# Designing a nanobody against SdhE

The target is SdhE from Rhodospirillales, a small protein that helps attach the FAD cofactor to succinate dehydrogenase. The site lies mostly on helices, with a few loop residues.

Target sequence: MAESLDIRRKRLKLLSHQRGMLETSLLLRAFAERFLPDLNADGLDRYEAVVDALDNDLMDWIVGKTPPPAHIDPGIIEIIKNIRNET

Starting nanobody: QVKLEESGGGLVQAGGSLRLSCAASGSALSLWDVGWFRQAPGKEREFVADIRKGDDSTYYADSVKGRFTIYRDNYKNTVYLQMNSLKPEDTAVYYCNARNEGFAKPYWGQGTQVTVSS

Here is the predicted structure of the unmutated complex.
């Protein structure tokens, strides 16, 4: 059974909060609050790949230590960088 | 949310020029396709100009080609519409929007009025 977009958004919002690292949790919570309601199915696929990443990898991409790999949308990472720079 | 604010509209005589600005917050506009649209009283909103993310390819409605130029300034996080040789038919509220394939709907500004007197 296909998950509805609304249920999927709620699940990804929950997973955005369930991080072991405080900074990634704060950044993904902010992304989810600001942008998650506006994503279509393709956008949700791209965000889910980011949510599935390990915290250390995610932070390395956000601080620019390493580029994100091919399966991670650099557009999502750039939005998260923008959120980080606001604080 | 990407928040867009248009500015630069006003009253101008036919043959004059105006430059509209579409300033953004909440995301870098370089990540978005950005377009200008206009709506005259009693008419449907119509496409004016577009600039695409990536290579900044530009597209124009036939009615404005050669008179209007769209361009992007990433340092100011702003897209501009330079409008030359304005005609009374250009009178409208001008809106910008930002689009990305991962987002369900465009983000729109509130619009800026352009009035061209004869």
């Amino acid at each position: 059974m296909a998950e509805s977009l609304d249920i999927r958004r709620k699940r990804l919002k929950l997973l955005s909060h369930q991080r072991g690292m405080l900074e990634t949790s704060l950044l993904l919570r902010a992304f989810a609050e600001r942008f998650l309601p506006d994503l279509n199915a393709d956008g949700l696929d791209r965000y889910e790949a980011v949510v599935d990443a390990l915290d250390n990898d995610l932070m390395d991409w956000i601080v620019g230590k390493t580029p994100p790999p091919a399966h991670i949308d650099p557009g999502i990472i750039e939005i998260i960088k923008n959120i980080r720079n606001e604080t | 949310q990407v928040k867009l604010e248009e500015s630069g509209g006003g009253l101008v005589q036919a043959g004059g020029s105006l430059r509209l600005s579409c300033a953004a917050s909440g995301s870098a506009l370089s990540l978005w396709d950005v377009g200008w649209f206009r709506q005259a009283p009693g008419k449907e909103r119509e496409f004016v100009a577009d600039i695409r993310k990536g290579d900044d390819s530009t597209y124009y409605a036939d009615s404005v080609k050669g008179r209007f130029t769209i361009y992007r300034d990433n340092y100011k996080n702003t897209v501009y519409l330079q409008m030359n040789s304005l005609k009374p038919e250009d009178t409208a509220v001008y809106y910008c929007n930002a689009r990305n394939e991962g987002f369900a709907k465009p983000y729109w500004g509130q619009g800026t009025q352009v009035t061209v007197s004869s």

Numbering runs sequentially along each chain, not by an antibody scheme. Every structure and binding effect here is computed rather than measured. Each design changes the nanobody and is compared with the baseline, the best design up to that point.

1. What happens when Tyr107 goes to Met? This CDR3 tyrosine lies against the target's Asp38 and hydrogen bonds to it. Predicted affinity decreases sharply, and the nanobody cannot be placed reliably. Methionine has neither ring nor hydroxyl, so it probably cannot hold the aspartate the same way.

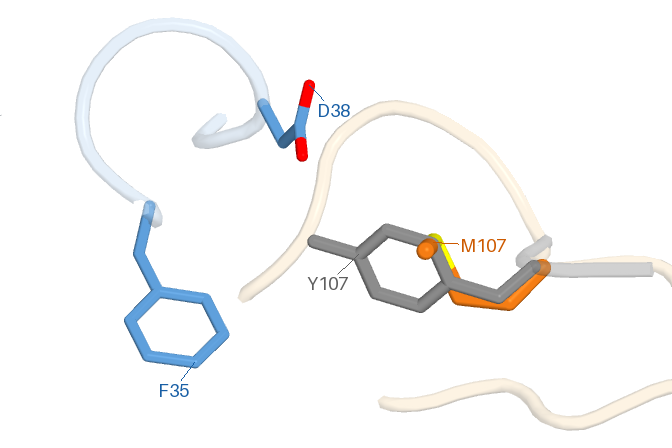
Tyr107 to Met, laid onto the baseline pose, with the old side chain gray, the new one orange and the target's Phe35 and Asp38 blue. These views use one predicted model apiece and draw its polar contacts as dashes; some don't hold up in repeat predictions, and the text doesn't count them.

2. How do Gly26 to Lys, Phe103 to Tyr and Ala104 to His work together? In CDR1, Gly26 grazes the target's Arg34, Phe35 and Glu86. In CDR3, Phe103 rests on Phe35, Asp38 and Leu39, while Ala104 touches Asn40 and shares a backbone hydrogen bond with Asp38. The design scores far below the baseline, with an uncertain pose. All three add bulk, and the blame cannot be divided.

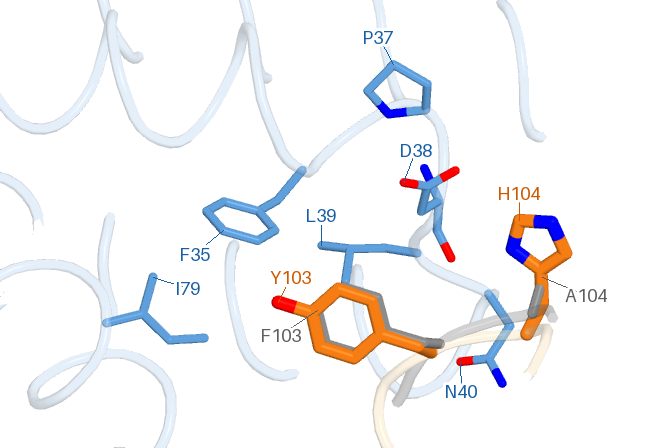
Phe103 to Tyr and Ala104 to His, near the target's Phe35, Asp38, Leu39 and Asn40.

3. What does Glu101 to Ile do? This CDR3 glutamate forms a salt bridge with the target's Arg46 and a backbone hydrogen bond to Asn40. The change is predicted to impair binding, and no dependable pose emerges. Losing the charge that pairs with Arg46 is a plausible cause.

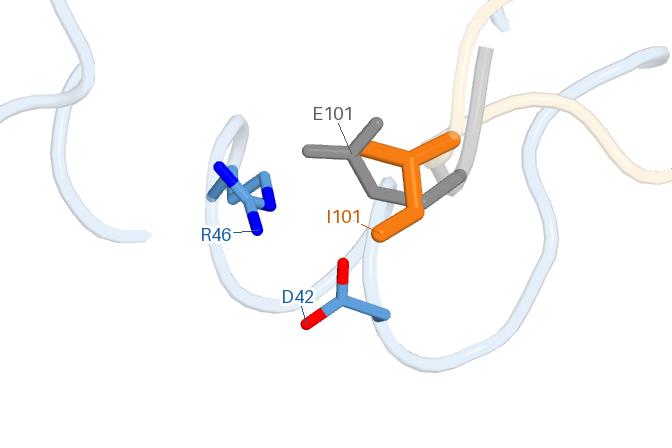
Glu101 to Ile, beside the target's Asp42 and Arg46.

4. What about Gly26 to Ile, Ser27 to Trp and Tyr107 to Pro? Gly26 skims the target's Arg34, Phe35 and Glu86, Ser27 brushes Asn82, and Tyr107 bonds to Asp38. The combination is far inferior by the score, and its placement is unclear. Losing the tyrosine could suffice, as design 1 suggests, so this says little about the CDR1 changes.

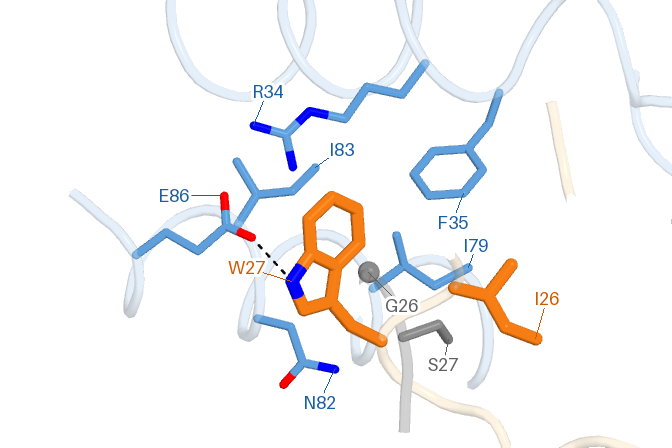
Gly26 to Ile and Ser27 to Trp, near the target's Arg34, Phe35, Asn82 and Glu86.

5. How does Gly102 to Lys fare? This CDR3 glycine makes a backbone hydrogen bond with the target's Asn40. Predicted affinity decreases steeply, leaving no trustworthy pose. A positive charge may be unwelcome so near the target's Arg46.

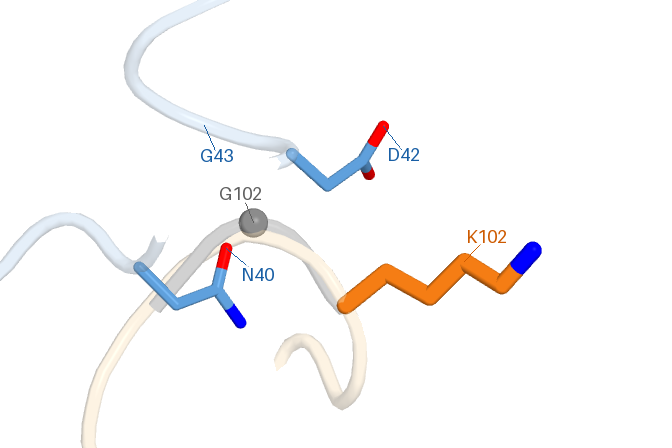
Gly102 to Lys, laid onto the baseline pose, by the target's Asn40, Asp42 and Gly43.

6. What follows from changing Tyr107 to Asn? The tyrosine offers the target's Asp38 both surface contact and a hydrogen bond. This design scores far below the baseline, and its position on the target is unresolved. Asparagine can donate hydrogen bonds, but probably lacks the reach and broad face of tyrosine.

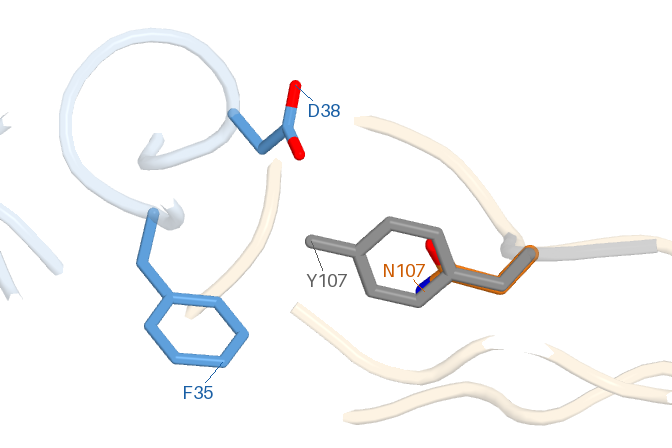
Tyr107 to Asn, laid onto the baseline pose, with the target's Phe35 and Asp38.

7. What is the effect of Phe103 to Ile? The ring sits against the target's Phe35, Asp38 and Leu39. The change is predicted to diminish binding greatly, and the complex is not modelled with confidence. Isoleucine is also hydrophobic, so the ring's size and flat shape seem to matter.

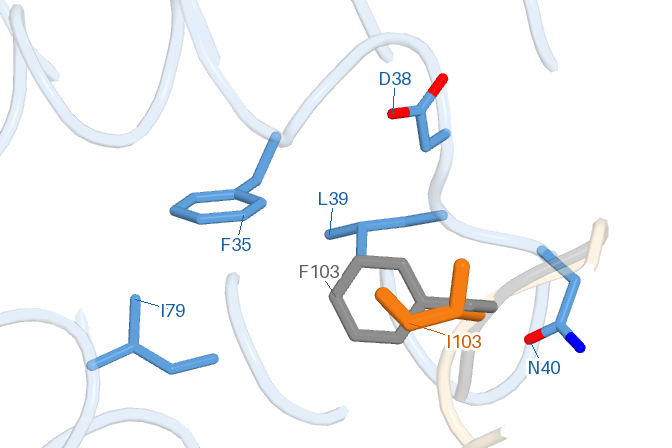
Phe103 to Ile, laid onto the baseline pose, among the target's Phe35, Asp38, Leu39 and Ile79.

8. Where does Ser27 to Glu lead? The serine makes only glancing contact with the target's Asn82. The design is inferior by the score, with a doubtful pose. A carboxylate may be poorly accommodated near the target's nonpolar Phe35 and Ile79.

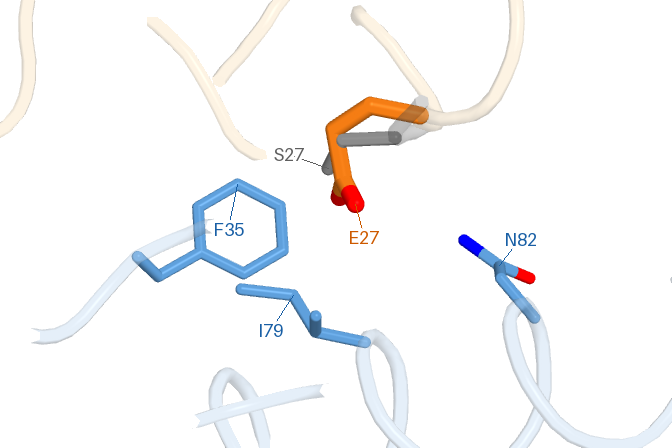
Ser27 to Glu, near the target's Phe35, Ile79 and Asn82.

9. And Leu31 to Arg? This CDR1 leucine leans on the target's Glu78 and Ile79. Predicted affinity decreases by a wide margin, and no pose is convincing. Arginine could in principle pair with Glu78, but nonpolar contact with Ile79 appears to be worth more.

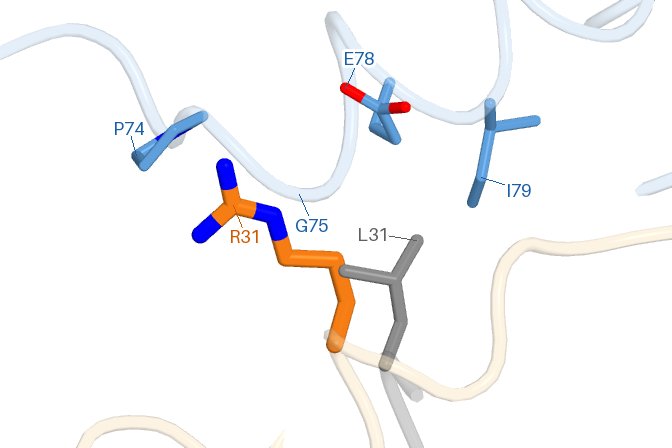
Leu31 to Arg, by the target's Gly75, Glu78 and Ile79.

10. How does Gly102 to Leu fare? The glycine, with no side chain, offers just its backbone bond to the target's Asn40. Predicted affinity increases sharply, and this design becomes the baseline. Leucine keeps that bond and adds contact with Gly43, Arg46 and Ile76. It likely fills a vacant space without the charge that lysine brought.

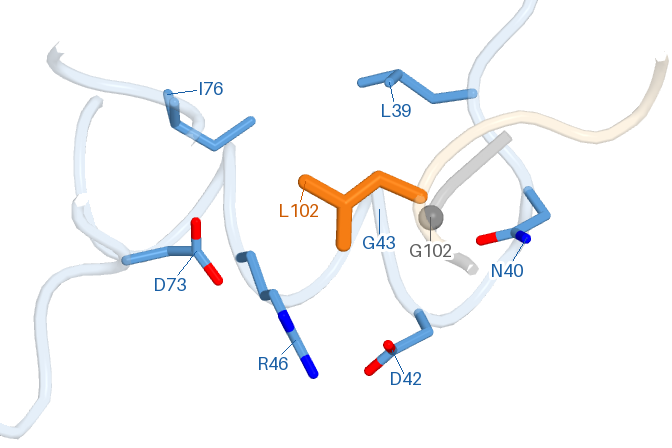
Gly102 to Leu, among the target's Asn40, Gly43, Arg46 and Ile76.

11. What does Ala104 to Ser do? The alanine touches the target's Asn40 and bonds to Asp38 backbone to backbone. Predicted binding is essentially unchanged, so the baseline stays. Serine keeps the bond but loses the Asn40 contact, while the nanobody's Phe103 gains a backbone hydrogen bond to Asn40. These shifts may cancel out.

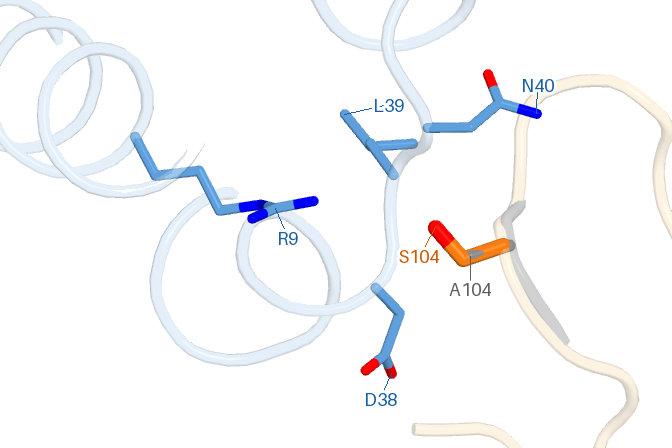
Ala104 to Ser, beside the target's Arg9, Asp38, Leu39 and Asn40.

12. What happens when Ala28 goes to Pro? This CDR1 alanine makes a backbone hydrogen bond to the target's Asn82. The change is predicted to improve binding and joins Leu102 in the baseline. Proline rests against Asn82 in place of that bond, and the nanobody's Phe103 loses a contact with Ile79. The contacts alone don't explain the gain, though proline may stiffen the loop in a useful shape.

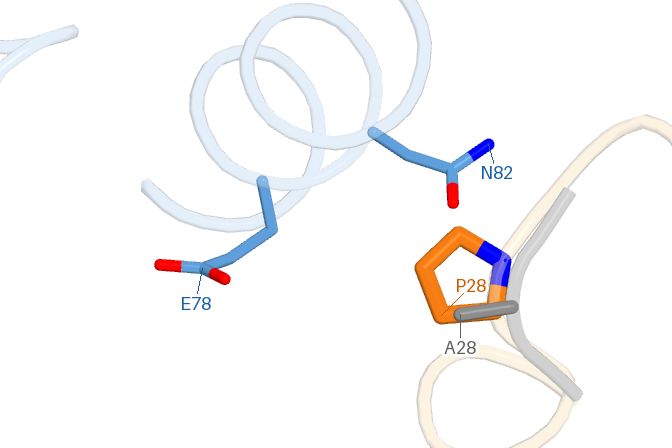
Ala28 to Pro, next to the target's Glu78 and Asn82.

13. What about Ser27 to Ile? The serine now lightly brushes the target's Phe35, Ile79 and Asn82. The design scores level with the baseline and is set aside. Isoleucine settles against Phe35, and the nanobody's Phe103 regains Ile79. In the framework, Val2 meets the target's Arg34 while Gln1 loses its backbone bond to it, so the trade may be roughly even.

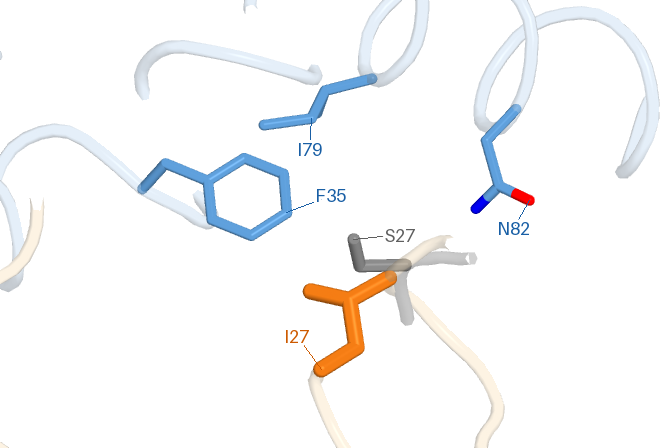
Ser27 to Ile, with the target's Phe35, Ile79 and Asn82.

14. How do Ser27 to Ile, Trp32 to Phe and Ala104 to Ser combine? Ser27 grazes the target's Phe35, Ile79 and Asn82, Trp32 in CDR1 has no lasting target contact, and Ala104 holds its backbone bond to Asp38. The design is superior by the score, and all three changes enter the baseline. Ile27 meets Phe35, Ser104 keeps the bond, and Val2 again replaces Gln1 at Arg34. Phe32 has no lasting contact either, so the gain has no clear source. The other two changes were neutral separately, but Phe32 is never tested alone and cannot take the credit.

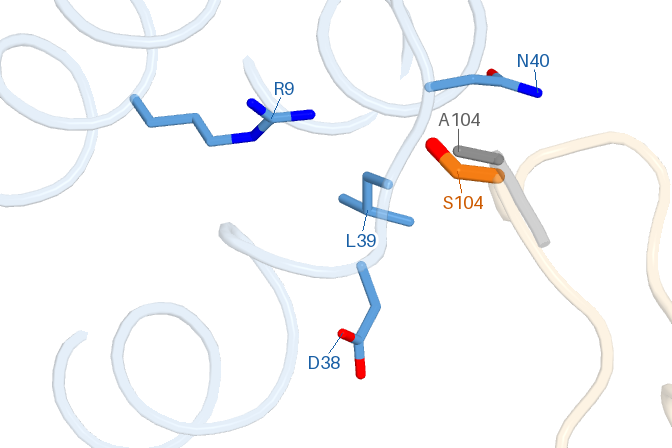
Ala104 to Ser, one of the three changes, by the target's Arg9, Asp38, Leu39 and Asn40.

15. What comes of Phe103 to Leu? The ring now spans the target's Phe35, Asp38, Leu39 and Ile79. The change is predicted to impair binding severely. Leucine keeps Asp38 and Leu39 but loses Phe35 and Ile79. As with isoleucine, a smaller aliphatic side chain seems unable to cover the patch.

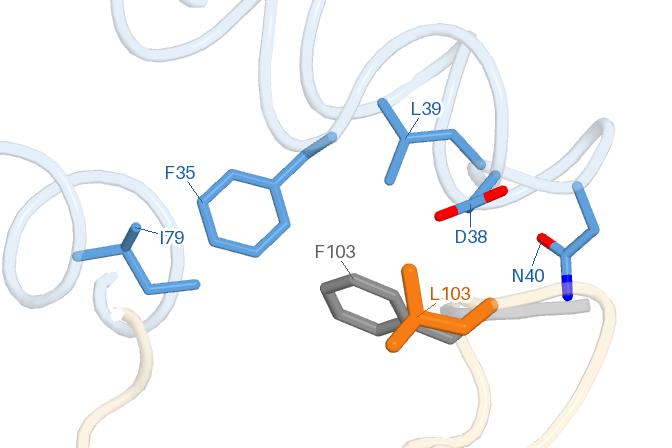
Phe103 to Leu, among the target's Phe35, Asp38, Leu39 and Ile79.

16. What about Leu31 to Lys, Phe103 to Thr and Ser104 to Glu together? Leu31 contacts the target's Gly75, Glu78 and Ile79, Phe103 covers Phe35, Asp38, Leu39 and Ile79, and Ser104 bonds to the Asp38 backbone. The design scores far below the baseline and has no reliable placement. Removing two hydrophobic contacts is a likely cause, echoing designs 7, 9 and 15, though no change is isolated here.

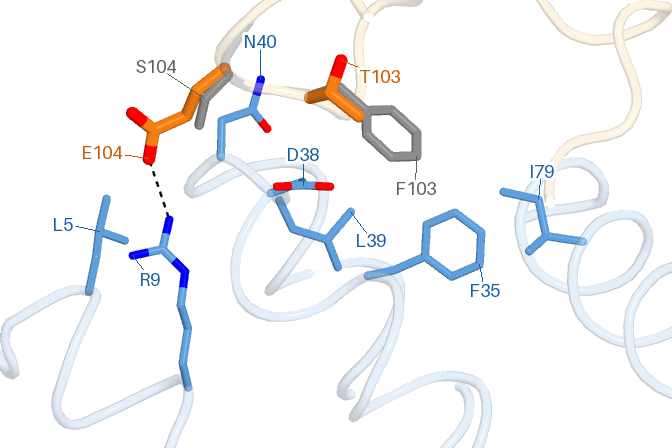
Phe103 to Thr and Ser104 to Glu, near the target's Arg9, Phe35, Asp38 and Leu39.

17. What does Ile27 to Met do? The isoleucine lies against the target's Phe35. Predicted affinity decreases, and the baseline stays. Methionine touches Phe35 too, so the contacts don't explain the drop, though its more flexible chain may cost more to hold still.

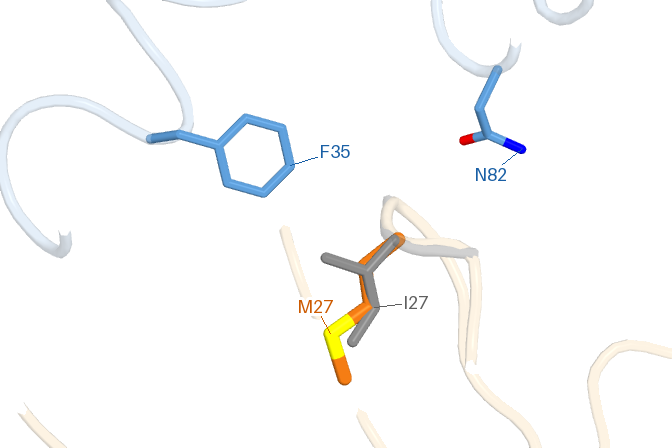
Ile27 to Met, beside the target's Phe35 and Asn82.

The best overall is design 14, which scores far above the start and has a confidently modelled interface. It carries Ser27 to Ile, Ala28 to Pro, Trp32 to Phe, Gly102 to Leu and Ala104 to Ser.

Final nanobody: QVKLEESGGGLVQAGGSLRLSCAASGIPLSLFDVGWFRQAPGKEREFVADIRKGDDSTYYADSVKGRFTIYRDNYKNTVYLQMNSLKPEDTAVYYCNARNELFSKPYWGQGTQVTVSS

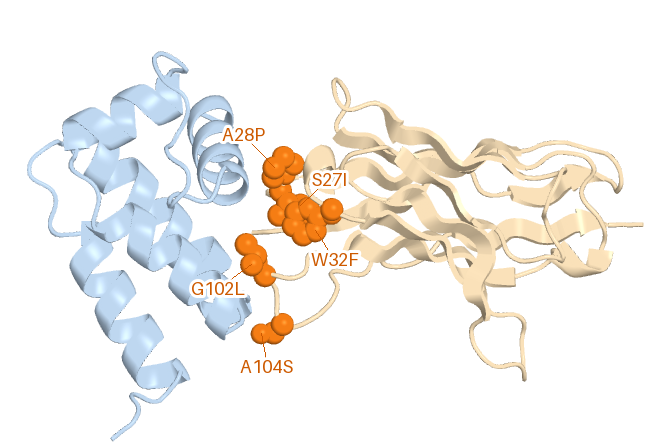
The final complex, with the target pale blue, the nanobody pale orange and the changed side chains as orange spheres.

For this target, the predictions favor a CDR3 that hydrogen bonds through its backbone to Asp38 and Asn40 and presents well-fitted side chains. They prefer leucine at nanobody position 102, against the target's Gly43 and Arg46, phenylalanine at 103, across Phe35, Leu39 and Ile79, and tyrosine at 107, on Asp38. Glutamate beats isoleucine at 101, although its salt bridge is absent from the final model. Alanine and serine both suit 104.

In CDR1, the predictions favor proline at 28, by the target's Asn82, and leucine at 31, by Glu78 and Ile79. Isoleucine at 27 is preferred to methionine against Phe35. They argue against positive charge at 31 or 102, glutamate at 27, and giving up the aromatic ring at 103 or 107.